The starting design is a 65-residue minibinder that rests two helices against a putative intracellular protease/amidase from Actinomycetes.

Target sequence: MTRSVLMVLTSHGQFGATGRATGFWREELVTPLHAFREAGLAVELTSVRGGQPPVDPASTAGAAADPDLDALLTGVEPLASVDPAGYDAVFLVGGHGTMWDFPGNESLARLVSTIGRTGVVAAVCHGVAGLLDATTPTGDPLVAGRTVTGFSDAEEALAGATGALPFSLEQRLKDLGADVETGDPFTPTVRRDGRLLTGQNPASSASLAAAVIDALGSR

Starting binder sequence: NKGLSEDEQYELQTKVVQGLMAISYIVRFFKKLRRKGVAEASVKEQKEIEAELEVLRKKIIKLAQ

Predicted complex (target, then binder):
Amino acid sequence: MTRSVLMVLTSHGQFGATGRATGFWREELVTPLHAFREAGLAVELTSVRGGQPPVDPASTAGAAADPDLDALLTGVEPLASVDPAGYDAVFLVGGHGTMWDFPGNESLARLVSTIGRTGVVAAVCHGVAGLLDATTPTGDPLVAGRTVTGFSDAEEALAGATGALPFSLEQRLKDLGADVETGDPFTPTVRRDGRLLTGQNPASSASLAAAVIDALGSR
Amino acid sequence: NKGLSEDEQYELQTKVVQGLMAISYIVRFFKKLRRKGVAEASVKEQKEIEAELEVLRKKIIKLAQ
Repeated sequence: MTRSVLMVLTSHGQFGATGRATGFWREELVTPLHAFREAGLAVELTSVRGGQPPVDPASTAGAAADPDLDALLTGVEPLASVDPAGYDAVFLVGGHGTMWDFPGNESLARLVSTIGRTGVVAAVCHGVAGLLDATTPTGDPLVAGRTVTGFSDAEEALAGATGALPFSLEQRLKDLGADVETGDPFTPTVRRDGRLLTGQNPASSASLAAAVIDALGSR
Repeated sequence: NKGLSEDEQYELQTKVVQGLMAISYIVRFFKKLRRKGVAEASVKEQKEIEAELEVLRKKIIKLAQ
């Protein structure tokens, strides 16, 4: 039986009041997508609003043209229309856009909570914002008491993003009772707490994907 | 942010982030070579370069803050 991964992308393309574009971070989609397919996993994409998800222009430098990826990104299904029962894992792709449309998103919270009951939940970078409203079957925050990582306050400061974001991802996770562990900025950092897997930054994408593949193989 | 315009500061911050990421990709490349058993004669040099890159990463972060 082929295992399947649902990869979730932000639909938010405007970086607050800065006038700069944002979106999903290209490597955080591409590297795991290739790793999952190479491992024989079926991969499907969804985005918050559906249609073509915005890519953060800062993440496209040096990227070769990829017509197959372009085709996959055309007409992506909206998150609200996705049936979580069809997936063994959910992978939340990062990029600053997630900070606006993942928190408070009821469809996303239900998707993550439902898949997380028996499947693998993975999030990288700002994609960890999609964990904030997910719950266990008892109604507790999914991340409460769990070891997680995500894009750190130190990384936000280095990127000049701190004042432009709606909130601190790191602090919000701590407020929910998570044991937040971060490594040095832009160093590969992955944390595994049972079937909850998190990666800190774009450099963590390959290691996180490998962890997801491993977790699905040991099920 | 030390006598720089907002656009100049953003551009510098972007390049710093790109540089830190590049260090991580080089380190990952060397680790991939070792996992595949390629270029085994240079493993010591690969590890020495990785150590120097990690020191450089920390210096860059400190100066950029």

Every structure and binding outcome here is predicted, and none is measured.

The binder's first helix supplies most of the interface. Its Y10 lies against target R20, its Q13 and V17 meet target A159, and its V17, L20 and M21 gather around target F186, a loop residue. Binder S24 hydrogen-bonds to the F186 backbone, while binder Y25 and R28 engage target E27. From the second helix, R57, K58 and I61 reach the target loop spanning D184 to T187.

Each mutant is made from, and compared with, the best design so far, called the working design.

## Mutant 1: Q13N

Q: Would Q13N disrupt binding to the target?

A: No, it is predicted to enhance binding. Asparagine keeps glutamine's contact with target A159 and adds a hydrogen bond to the backbone of target L158, so the shorter side chain probably positions its amide better. Binder D7 also gains a salt bridge with target R20. Q13N enters the working design.

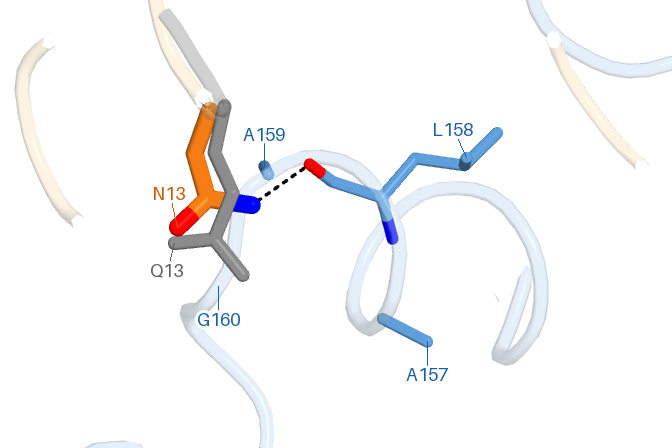
Q13N, with the old side chain gray, the new one orange, and target A157, L158, A159 and G160 blue. Dashes in these pictures mark polar contacts in a single prediction; a bond that most other predictions lack is treated as absent in the text.

## Mutant 2: V17A

Q: Could you say whether V17A is a favourable change for binding?

A: No, it is predicted to be unfavourable. Alanine still touches target A159 and F186, but with two fewer carbons it likely fills the space between them less well. Binder E54 also comes near the similarly negative target D184. V17 stays.

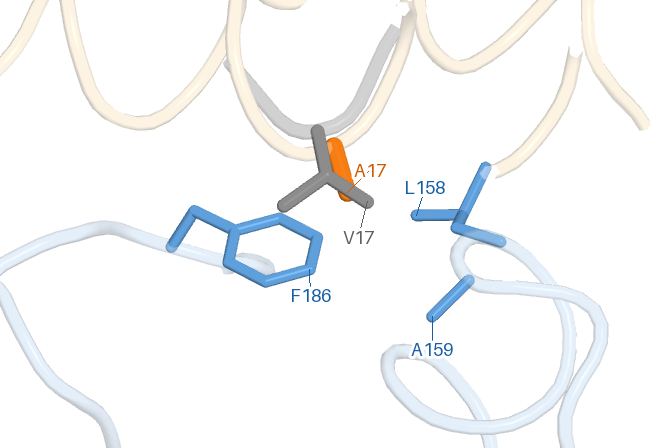
V17A beside target L158, A159 and F186.

## Mutant 3: S24N

Q: If the binder carried S24N, would its binding get stronger?

A: No, it is expected to weaken greatly. Both serine and asparagine hydrogen-bond to the backbone of target F186. Elsewhere, binder Y25 loses contact with target A203, and binder E54 nears target D184. These shifts hardly explain so large a drop, though the longer side chain may crowd a close approach. S24 stays.

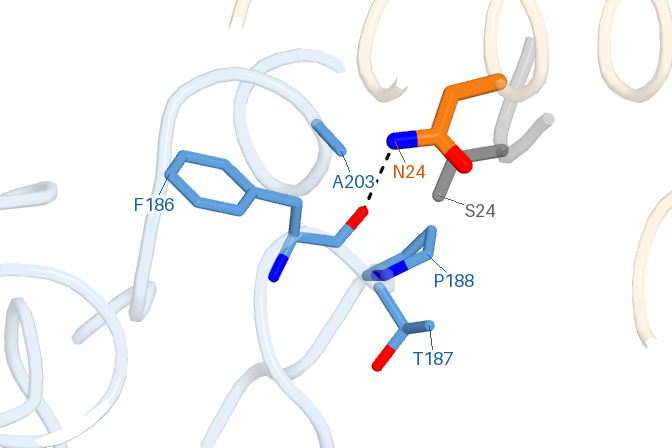
S24N with target F186, T187, P188 and A203.

## Mutant 4: D7G+V17L

Q: Put plainly, does D7G+V17L help or harm binding?

A: It harms predicted binding badly. Glycine gives up the salt bridge from binder D7 to target R20 and generally makes helices less stable. Leucine keeps valine's partners and also reaches target W25, while binder Q18 gains a hydrogen bond to the backbone of target A58. Either substitution could be responsible for the decline, and neither is kept.

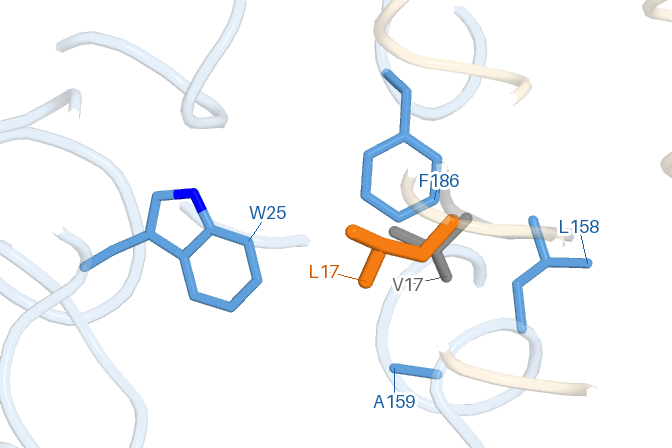
V17L among target W25, L158, A159 and F186.

## Mutant 5: R57L

Q: Would R57L disrupt binding?

A: Yes, the prediction is severe disruption. From the second helix, arginine hydrogen-bonds to the backbone of target F186 and lies against target T187. Leucine's side chain cannot form that bond, which may be the cause, but the mutant cannot be placed reliably enough to read its contacts. R57 stays.

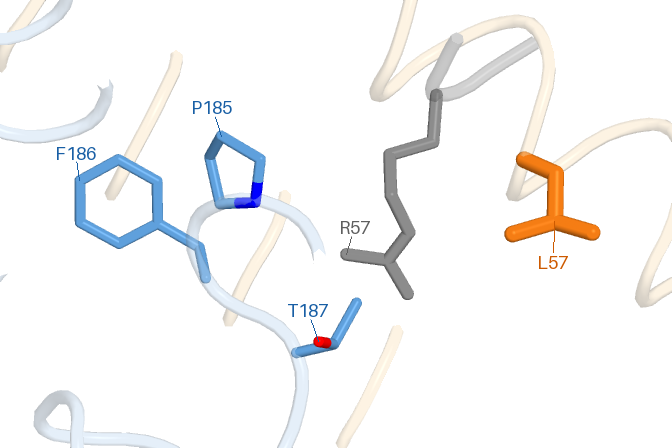
R57L laid onto the earlier design's pose, with target P185, F186 and T187.

## Mutant 6: V16F+V17L

Q: May I ask whether V16F+V17L is favourable for binding?

A: No, it is computed to be highly unfavourable. In the working design, V16 has no consistent target partner, while V17 sits against target A159 and F186. Enlarging both neighbours might keep the first helix from seating, but the mutant's position is too uncertain to show this. Both valines remain.

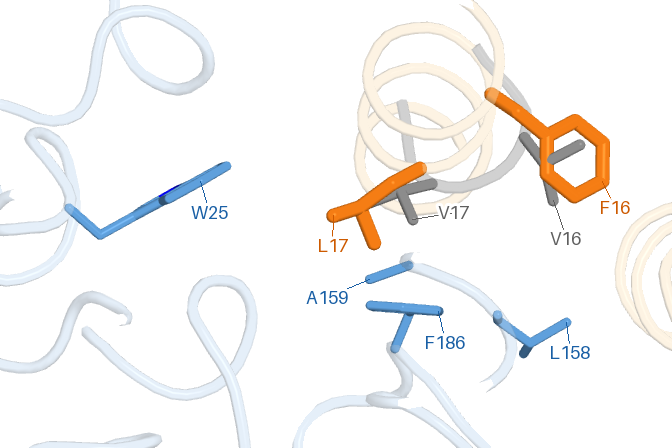
V16F+V17L, shown with target W25, L158, A159 and F186.

## Mutant 7: Y10W+R28Q

Q: With Y10W+R28Q, would the binder hold the target more strongly?

A: Yes, modelled binding gets stronger. Tryptophan keeps tyrosine's contact with target R20 and extends its broader ring to target F15. Binder R28 by now only grazes target E27, A203 and A206, whereas glutamine meets target P188 and hydrogen-bonds to the A203 backbone. Binder Q18 also bonds to the backbone of target A58. The benefit cannot be assigned to one substitution, and both are carried forward.

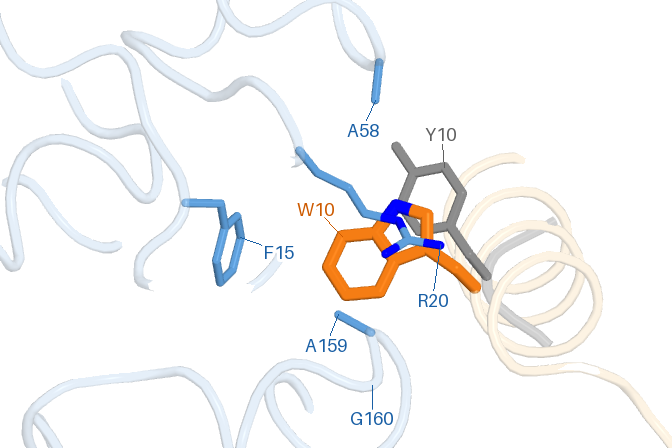
Y10W near target F15, R20, A58, A159 and G160.

## Mutant 8: M21L

Q: In plain terms, does M21L help or harm?

A: It helps predicted binding. Methionine touches target W25, F186 and P202, and leucine retains all of these while adding target A203. Its compact, branched shape seems to suit this hydrophobic patch. Binder R57 also gains a salt bridge with target D184, perhaps offsetting the approach of binder E54 to the same acid. M21L joins the working design.

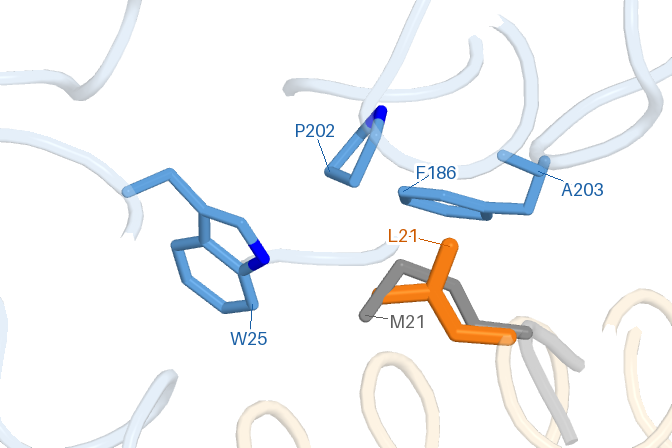
M21L among target W25, F186, P202 and A203.

## Mutant 9: W10E

Q: Would W10E disturb binding?

A: Yes, binding is predicted to suffer. Glutamate forms a salt bridge with target R20 but lacks tryptophan's contact with target F15. The bridges from binder D7 to target R20 and from binder R57 to target D184 also disappear. The new acid may simply take over D7's role while sacrificing aromatic packing. W10 stays.

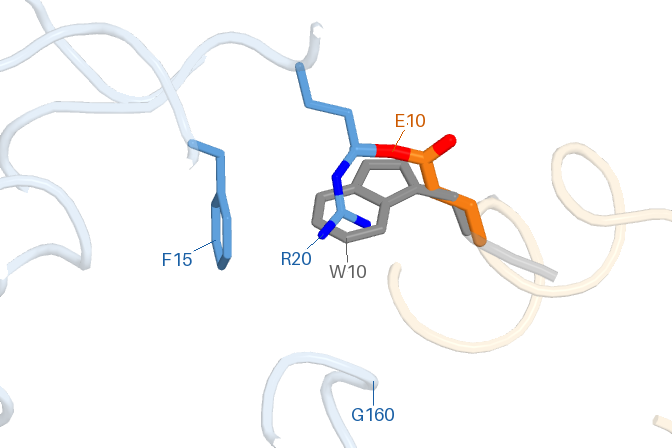
W10E beside target F15, R20 and G160.

## Mutant 10: W10Q+V17Y

Q: Could you tell me whether W10Q+V17Y is a favourable change?

A: No, the prediction is strongly unfavourable. Glutamine stays against target R20 and bonds to the backbone of target A159, but loses target F15. Tyrosine adds target W25 to valine's contacts. Lost ring surface at binder position 10, excess bulk at 17, or both could account for the result. Neither substitution is kept.

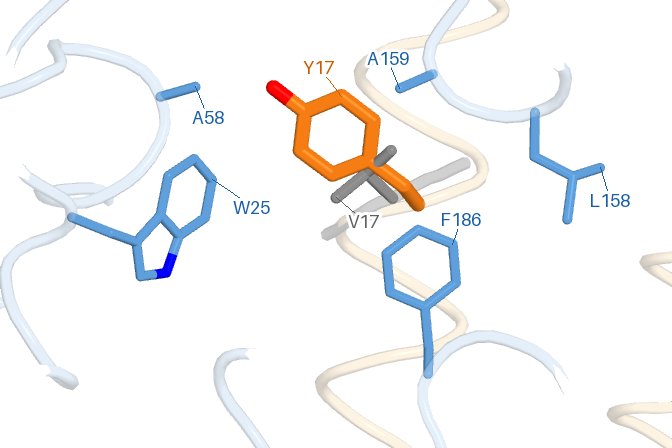
V17Y with target W25, A58, L158, A159 and F186.

## Mutant 11: L21Y

Q: If the binder carried L21Y, would binding strengthen?

A: No, it is expected to weaken sharply. Tyrosine keeps target F186, P202 and A203 but trades target W25 for N201. Binder Q18 loses its bond to target A58, and binder R57 its bridge to target D184. The long, rigid ring probably fits poorly enough to disturb distant contacts. L21 stays.

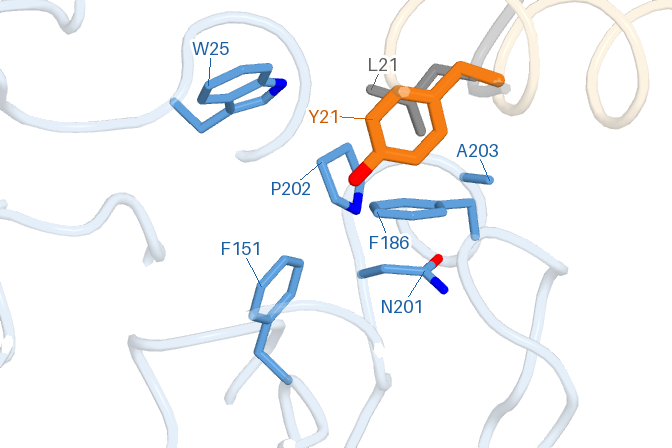
L21Y among target W25, F151, F186, N201, P202 and A203.

## Mutant 12: N13M

Q: Simply put, does N13M help or harm?

A: It harms modelled binding. Asparagine bonds to the backbone of target L158 and nestles against target A159 and G160, whereas methionine only leans on L158. Binder T14 picks up target A58, but binder R57 loses its salt bridge. The exposed target backbone appears to prefer a polar partner, and N13 stays.

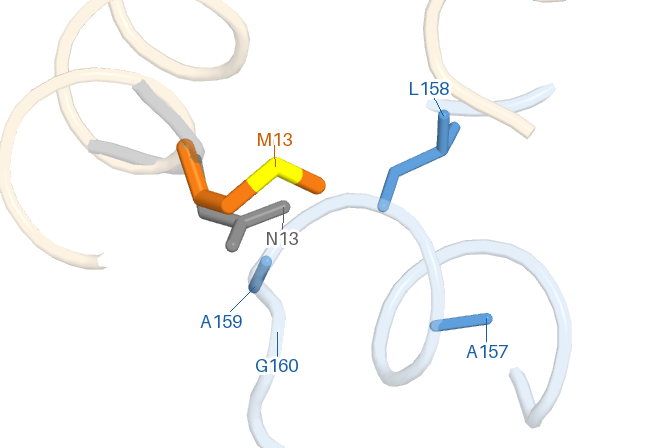
N13M beside target A157, L158, A159 and G160.

## Mutant 13: L21D+R57I

Q: Would L21D+R57I disrupt binding?

A: Yes, predicted binding falls steeply. Aspartate abandons leucine's hydrophobic contacts and puts a negative charge near target E27. Isoleucine only brushes target P185, where arginine lies along target T187 and pairs with target D184. Both changes look chemically costly, though their shares cannot be separated. The working design is unchanged.

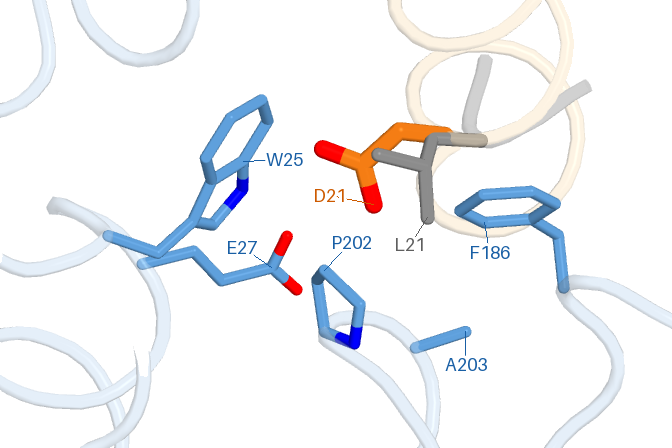
L21D with target W25, E27, F186, P202 and A203.

## Mutant 14: D7E+L21M

Q: Would you mind saying whether D7E+L21M is favourable?

A: It is predicted to be unfavourable. Glutamate preserves aspartate's salt bridge with target R20, while methionine loses leucine's contact with target A203. The binder's Q18 hydrogen bond and R57 salt bridge also go. This agrees with the earlier preference for leucine, but leaves the effect of D7E alone unknown. D7 and L21 remain.

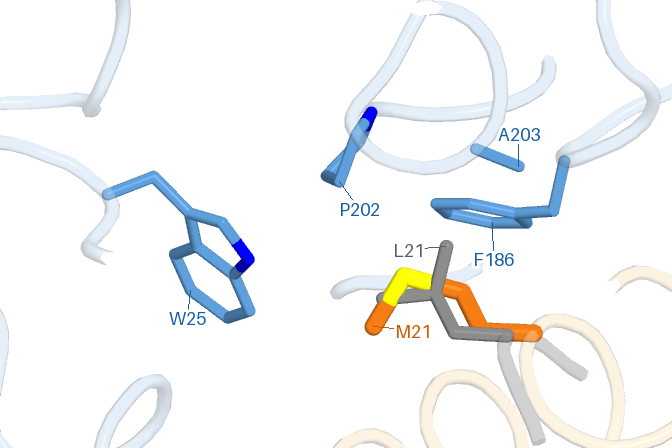
L21M among target W25, F186, P202 and A203.

## Mutant 15: N13I

Q: Would a binder carrying N13I bind more strongly?

A: No, it is expected to bind more weakly. Isoleucine keeps target A159 but loses target G160 and the hydrogen bond to target L158. Binder W10 slips from target F15, and binder K58 replaces R57 in pairing with target D184. As with methionine, the missing backbone bond is a plausible cause. N13 stays.

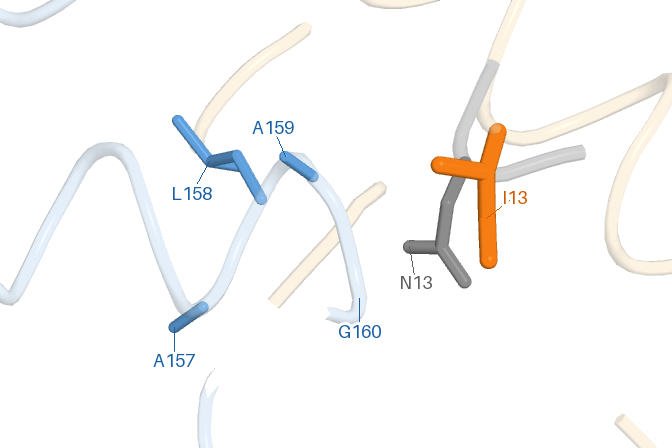
N13I beside target A157, L158, A159 and G160.

## The resulting design

The best design of the series carries Y10W+Q13N+M21L+R28Q. It is predicted to bind far better than the start, and its interface is modelled with confidence.

Final binder sequence: NKGLSEDEQWELNTKVVQGLLAISYIVQFFKKLRRKGVAEASVKEQKEIEAELEVLRKKIIKLAQ

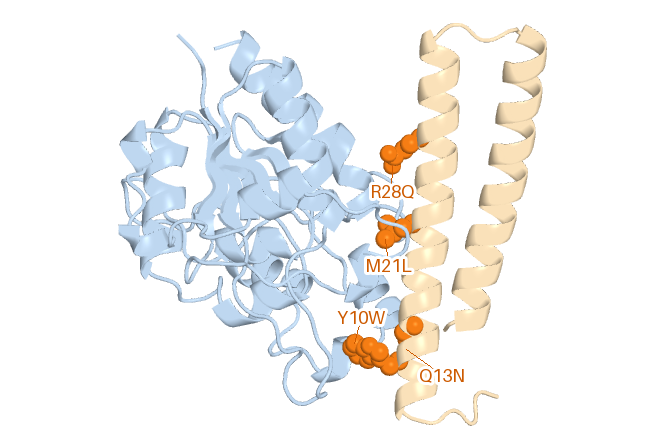
The whole final complex, with the target pale blue, the binder pale orange, and side chains that differ from the start as orange spheres.

The predictions favour a binder that surrounds target F186 with medium-sized aliphatic side chains: V17, L20 and L21 on the first helix. Nearby, binder I61 covers target L158 and P185. Polar binder residues fasten onto the target's backbone, with N13 bonding to L158, Q18 to A58, S24 to F186 and Q28 to A203, while binder Y25 bonds to target E27. At the edges, the favoured arrangement has a broad aromatic at binder position 10 against target F15 and R20, an acid at 7 for that same arginine, and an arginine at 57 beside target D184 and T187.

In the binder, the predictions argue against hydrophobic replacements at 13, alanine at 17, tyrosine at 21, asparagine at 24, glutamate at 10 and an aliphatic residue at 57. Larger residues at 17 and an acid at 21 also look best avoided, although that evidence comes only from paired substitutions.